Edits to a minibinder against a bacterial PTS EIIA protein

The starting design is a 76-residue minibinder that lays its second and third helices against the target, a bacterial PTS EIIA type-2 domain-containing protein. All structures and binding effects described here are computed predictions, not measurements.

Target sequence: MRLFSLIAEDLVLLDVKAGERNSALREMVTALKRAKKISKDKELYDKLLKRENEGSTAVGGGFAIPHAKHKGIKNPVVLVALSRRGVEFHAPDGKPVRFFFFVVSHPADPGLNLRILAAIAHLLRKSSALAERLAGAETARQVLDVIRQEEESLHEG

Starting design: MFEEIKKKFEDLIKKFEKRLSETSSKKERKKYKLIIGELKFLLIDLELQVKEDPSKENERDVVSILQGVYEEVKKD

On the binder's second helix, Phe41 nestles among target Thr57, Val59, Ile65, His67 and Leu117, while binder Glu38, Asp45 and Glu52 form salt bridges with target Arg125, Arg51 and Lys69, respectively. The third helix lies along target Gly111, Leu114 and Arg115, and the binder's acidic end meets target Arg125 and Lys126. Every edit is to the binder, and each mutant is made from and compared with the best design so far, called the reference.

Is it correct to say that the Leu48→Asp mutant outperforms the reference in binding the target? No, it is predicted to underperform by a wide margin. Leu48, on the second helix, rests against target Glu54, and with aspartate there the binder cannot be placed reliably. Putting one negative charge beside another probably causes repulsion.

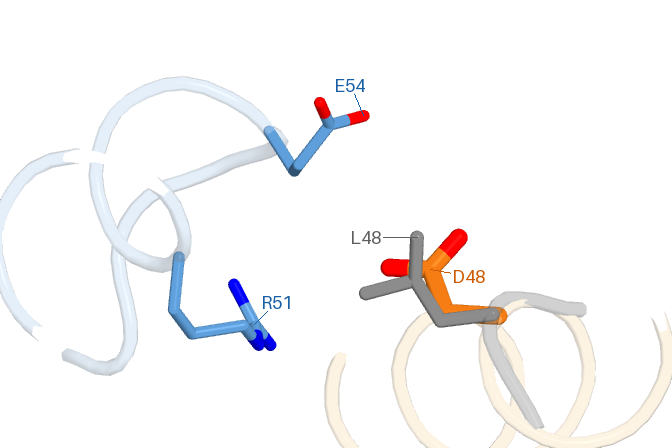
Leu48→Asp laid onto the reference's pose, with the old side chain gray, the new one orange, and target Arg51 and Glu54 blue. The close-ups each come from a single predicted structure, whose polar contacts are dashed; the text counts only contacts that most of the models share.

Would the Ile44→Leu mutant be a stronger or a weaker candidate for binding? Weaker, the prediction suggests. Ile44, on the second helix, touches target Arg51 and Gly55, whereas the mutant has no dependable modelled position. The two side chains differ only in branching, so shape may matter in these surroundings.

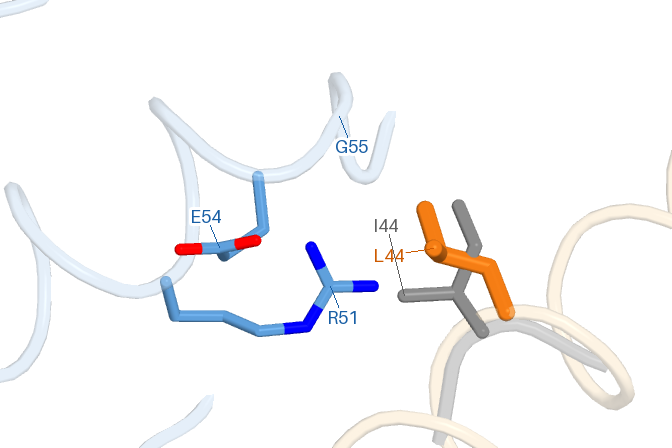
Ile44→Leu beside target Arg51, Glu54 and Gly55.

Judge the mutant with Ile35→Gln and Glu72→Tyr: does binding drop? Yes, predicted binding drops. In the reference, Ile35 on the second helix leans on target Arg125, and Glu72 on the third pairs with target Lys126. The mutant's placement is uncertain, and the cost could come from either edit or both.

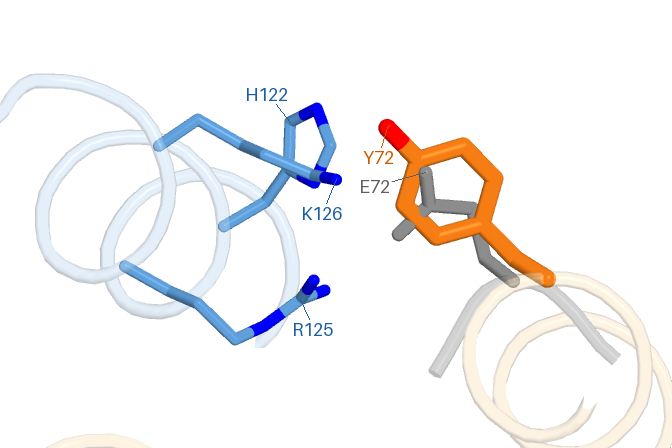
Glu72→Tyr laid onto the reference's pose, near target His122, Arg125 and Lys126.

Does the Asp45→Gln mutant outperform the reference? Yes, it is predicted to, and it becomes the new reference. This second-helix position gives up its salt bridge with target Arg51, keeps a hydrogen bond to target His67 and gains contact with target Leu114 and Leu117. Nearby, binder Leu48 shifts from target Glu54 to Arg51. A longer, neutral side chain may suit the leucines, though contacts are also lost elsewhere and the cause is uncertain.

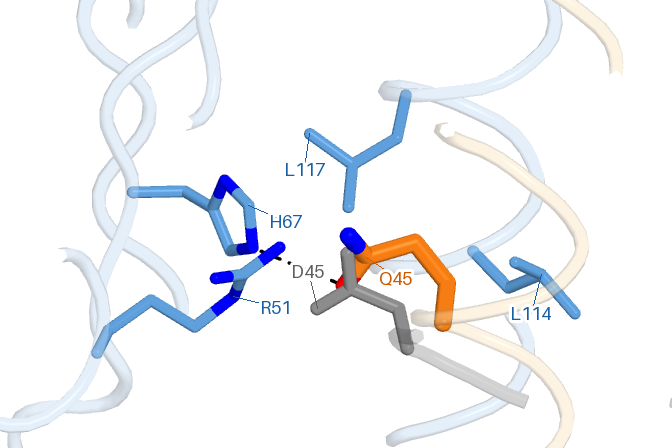
Asp45→Gln among target Arg51, His67, Leu114 and Leu117.

With Gln45 in place, would Ile44→Leu make a stronger or a weaker candidate? Stronger, by the prediction, and the edit is carried forward. Ile44 now only grazes target Arg51, while leucine settles against target Gly55, although binder Gln45 loses touch with target Leu114. The same edit fares worse in the starting design, so its value appears to depend on the neighbor at position 45.

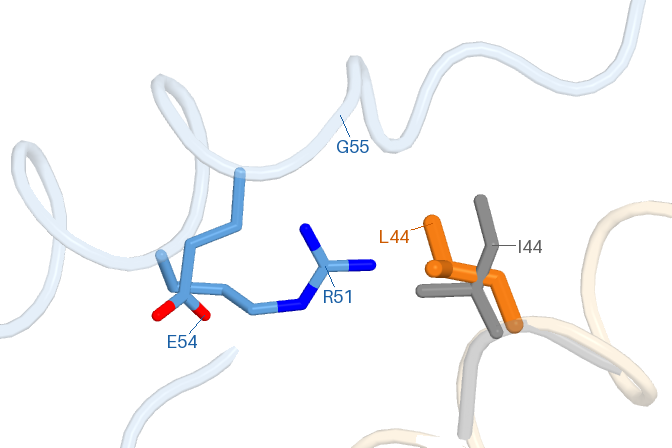
Ile44→Leu with target Arg51, Glu54 and Gly55.

Consider the Phe41→Arg mutant: does binding drop? Yes, predicted binding falls sharply. The phenylalanine ring fills a largely nonpolar site formed by target Thr57, Val59, Ile65, His67 and Leu117, and no convincing arrangement emerges with arginine. Losing the ring and pushing a charge into that site are both plausible costs.

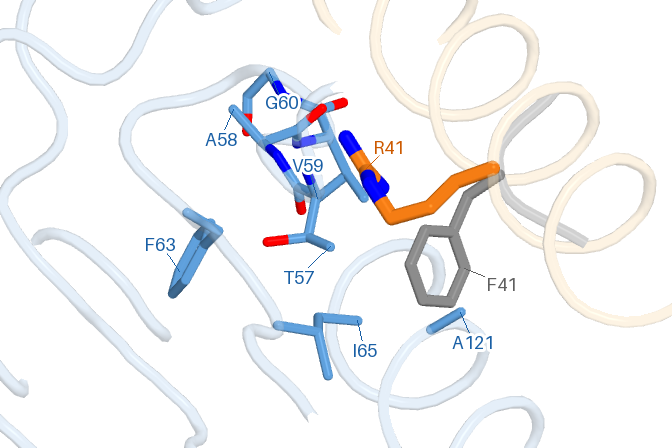
Phe41→Arg laid onto the reference's pose, among target residues including Thr57, Val59, Ile65 and Ala121.

Is it correct to say that the Asp76→Arg mutant outperforms the reference? No, it is predicted to do far worse. Asp76, in the binder's terminal loop, forms a salt bridge with target Arg125. Arginine instead brings a positive charge close to target Arg125 and Lys126, probably turning attraction into repulsion.

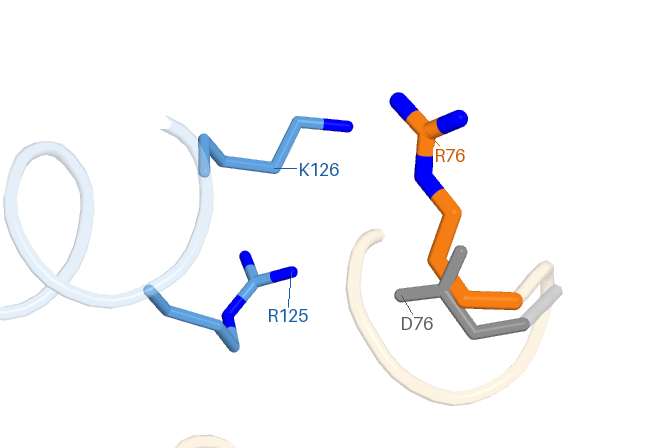
Asp76→Arg beside target Arg125 and Lys126.

Would the Glu38→Leu mutant be a stronger or a weaker candidate? Much stronger in the prediction, and it becomes the reference. Glu38 touches target Ala121 and forms a salt bridge with target Arg125. Leucine gives up the charge pairing but still touches both residues and also reaches target Val59 and Leu124. Binder Leu34 gains contact with target Val59 too. Covering this nonpolar patch seems to be worth more than the salt bridge.

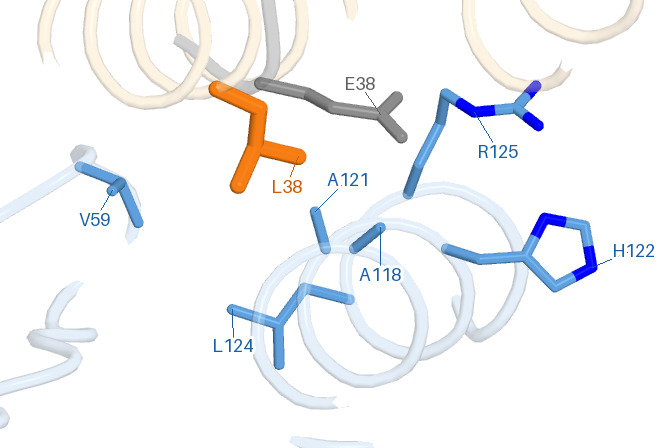
Glu38→Leu among target residues including Val59, Ala121, Leu124 and Arg125.

Judge the Leu42→Pro mutant: does binding drop? Yes, it is predicted to drop steeply. Leu42 only brushes target Ala118 and Ala121, and proline makes no lasting contact, a difference too small to explain the result. Proline lacks the backbone hydrogen bond donor that a helix needs, so it probably distorts the second helix right beside binder Phe41.

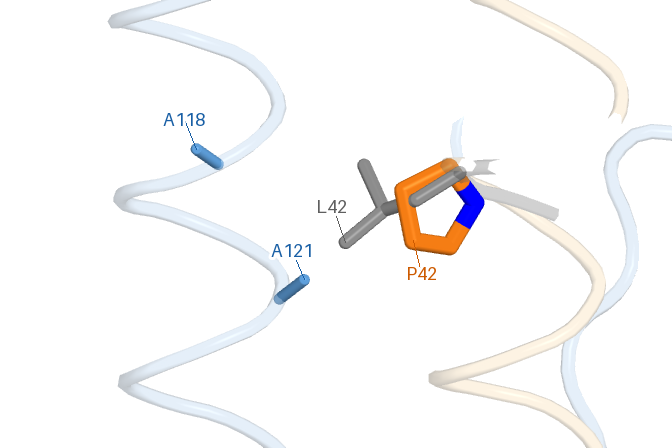
Leu42→Pro facing target Ala118 and Ala121.

Does the Gln45→Glu mutant outperform the reference? No, predicted performance is on par, and Gln45 stays. Glutamate keeps the hydrogen bond to target His67 and the contact with target Leu117, and adds a salt bridge with target Arg51. The cost of drawing a charge out of water may offset the new attraction.

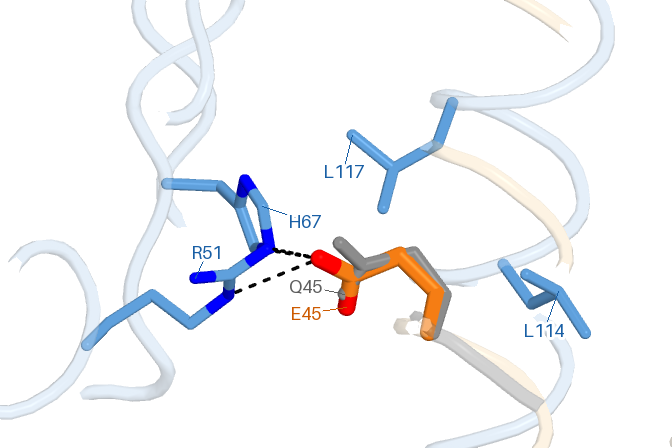
Gln45→Glu among target Arg51, His67, Leu114 and Leu117.

Would the mutant with Gln45→Asp and Leu46→Gly be a stronger or a weaker candidate? Stronger, as computed, and both edits enter the reference. Asp45 restores the salt bridge with target Arg51 while holding on to target His67 and Leu117. Next along the helix, Leu46 has no stable target contact, and glycine just skims target Leu114. Binder Leu42 now rests on target Leu117, Ala118 and Ala121, although binder Leu44 eases off target Gly55. Less bulk may let the helix sit differently, but neither edit can be credited alone.

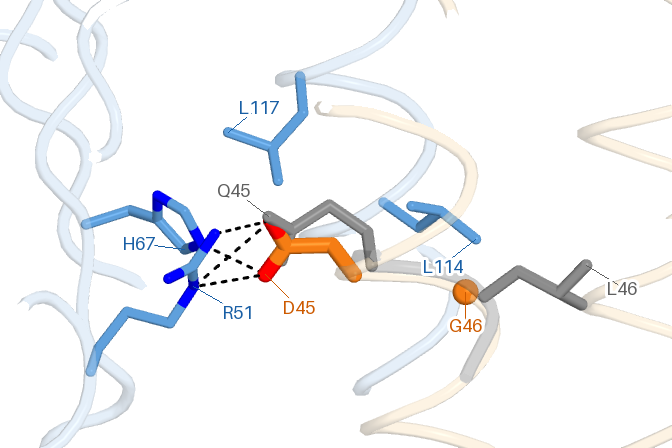
Gln45→Asp and Leu46→Gly near target Arg51, His67, Leu114 and Leu117.

Take the mutant with Asp45→Glu and Leu48→Arg: does binding drop? No, predicted binding holds steady, and the reference is unchanged. Glu45 makes the same contacts as aspartate. Where Leu48 lies against target Arg51 and Glu54, arginine forms a salt bridge with the latter but brings like charge near the former, so the effects may cancel.

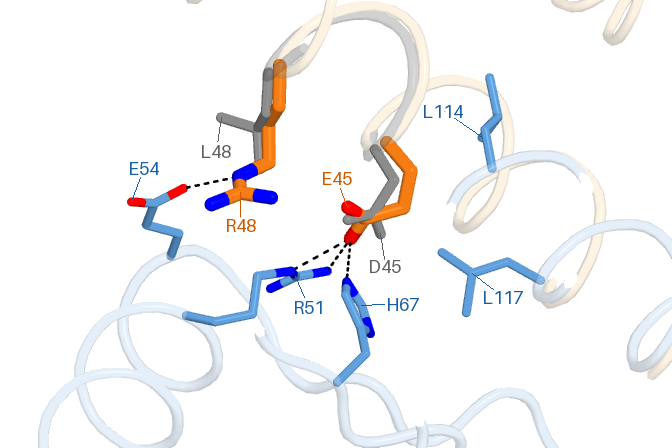
Asp45→Glu and Leu48→Arg with target Arg51, Glu54, His67, Leu114 and Leu117.

Is it correct to say that the Asp61→Lys mutant outperforms the reference? No, the two are predicted to be on par, and Asp61 stays. This third-helix aspartate pairs with target Arg115, whereas lysine finds no regular partner. That salt bridge apparently contributes little.

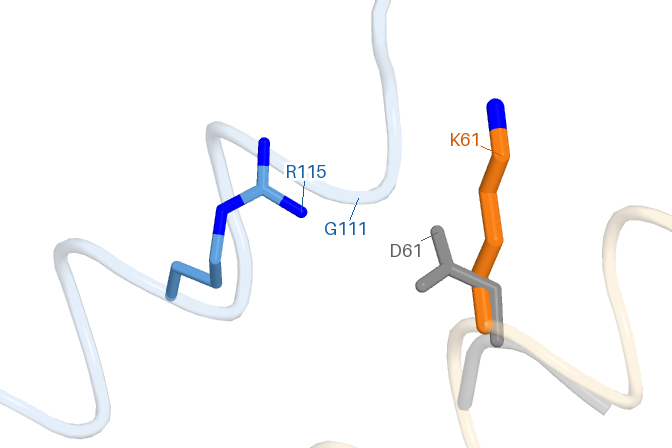
Asp61→Lys near target Gly111 and Arg115.

Would the Val73→Thr mutant be a stronger or a weaker candidate? Neither; it looks equivalent in the prediction and is not kept. Val73, on the third helix, touches target Arg125. The similarly sized threonine preserves that contact and adds a hydrogen bond, which may merely replace one to water.

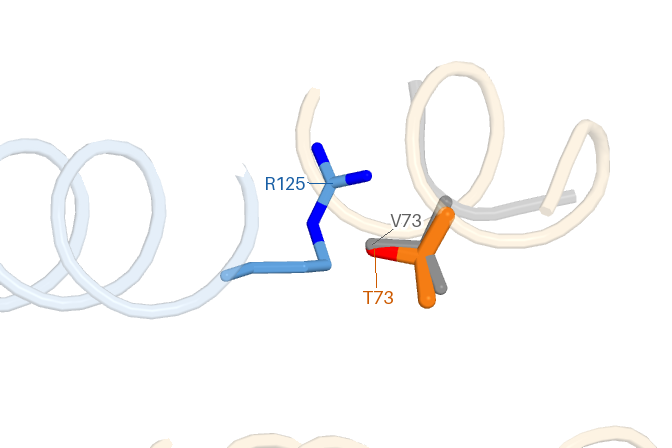
Val73→Thr beside target Arg125.

Judge the mutant with Leu38→Val and Glu72→Asp: does binding drop? No, it is expected to hold steady, and the reference stands. Valine retains target Val59 and Ala121 but falls short of Leu124 and Arg125. Glu72 only grazes target His122 and Arg125, while aspartate makes a hydrogen bond to the first and a salt bridge with the second. These changes may balance, or each may matter little.

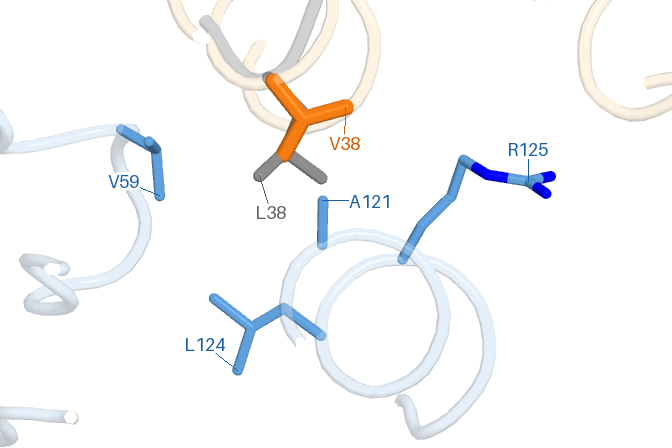
Leu38→Val among target Val59, Ala121, Leu124 and Arg125.

Does the Leu44→Lys mutant outperform the reference? No, modelled binding is about the same, so Leu44 remains. Leucine makes only glancing contact with target Arg51, Glu54 and Gly55. Lysine lies along target Glu54 and donates a hydrogen bond to its backbone, and the even result suggests a fairly tolerant position in this reference.

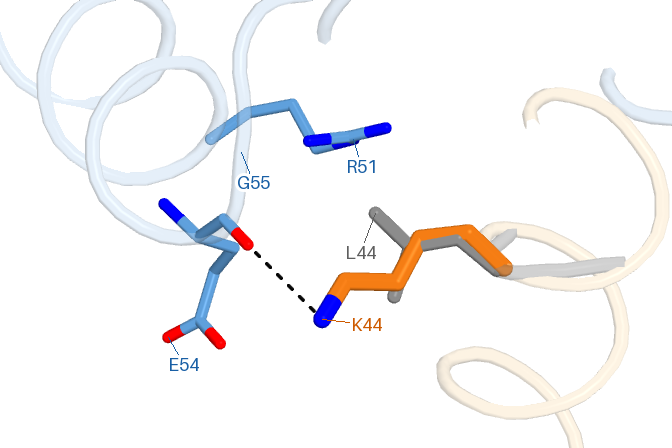
Leu44→Lys beside target Arg51, Glu54 and Gly55.

Would the Glu72→Ser mutant be a stronger or a weaker candidate? Neither, according to the prediction, and Glu72 stays. Serine replaces faint contacts with target His122 and Arg125 by a hydrogen bond to that arginine, and binder Asp76 gains a salt bridge with target Lys126. A negative charge at position 72 seems dispensable here.

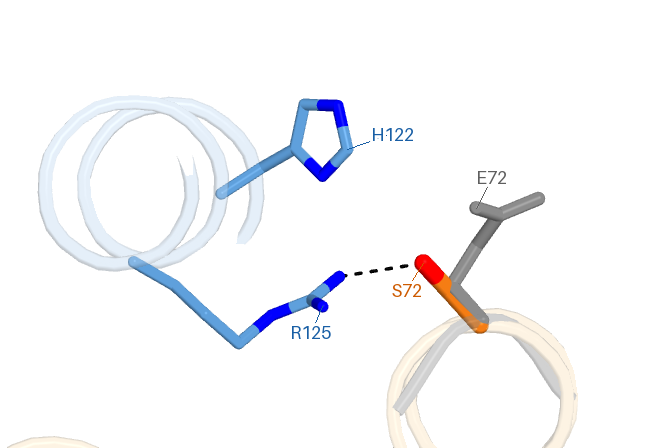
Glu72→Ser near target His122 and Arg125.

Consider the mutant with Leu42→Tyr and Leu48→Tyr: does binding drop? Yes, the predicted drop is large. Tyr42 loses leucine's contact with target Leu117 but makes a hydrogen bond to the backbone of target Ala118, while Tyr48 still touches target Arg51 and Glu54. Binder Asp45 and Gln49 lose contact with target Leu117 and Pro110, respectively. The bulkier rings may disturb how the helix sits, though their separate effects are unknown.

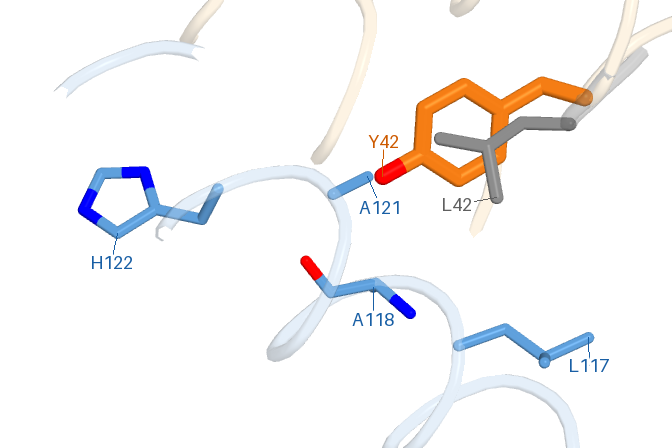
Leu42→Tyr facing target Leu117, Ala118, Ala121 and His122.

The best design overall carries Glu38→Leu, Ile44→Leu and Leu46→Gly, with position 45 back at its original aspartate. It is predicted to bind far better than the start, and its interface is modelled with confidence.

Final design: MFEEIKKKFEDLIKKFEKRLSETSSKKERKKYKLIIGLLKFLLLDGELQVKEDPSKENERDVVSILQGVYEEVKKD

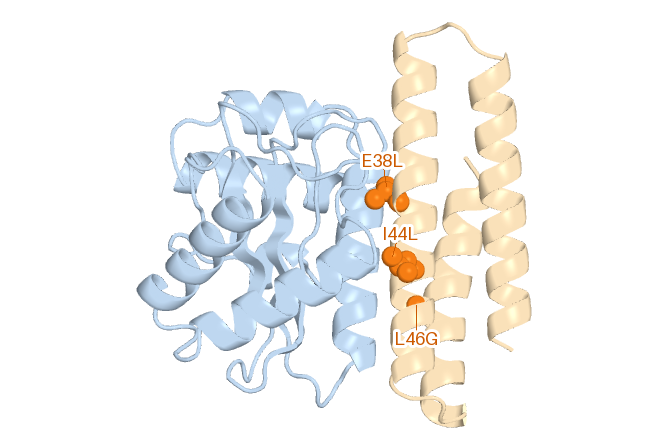
The whole final complex, with the target pale blue, the binder pale orange and the side chains that differ from the start as orange spheres.

For this target, the predictions favor a nonpolar stripe along the binder's second helix. Phe41 fills the site around target Val59, Ile65, His67 and Leu117, and Leu42 lies over target Leu117, Ala118 and Ala121. Position 38 prefers an aliphatic side chain against target Val59 and Ala121: leucine gives the clearest gain, and valine is tolerated alongside binder Asp72.

Around that stripe, they favor a polar residue at binder position 45 that can hydrogen-bond to target His67. Glutamine, glutamate and aspartate all do so, and their order appears to depend on the neighbors; the best design pairs Asp45 with Leu44 and Gly46. An acidic residue at position 76 suits target Arg125 and Lys126, while added polar contacts at binder positions 44, 72 and 73 bring no clear benefit. The binder changes to avoid, on these predictions, are arginine at 41 or 76, aspartate at 48, proline at 42, and tyrosines at 42 and 48 together.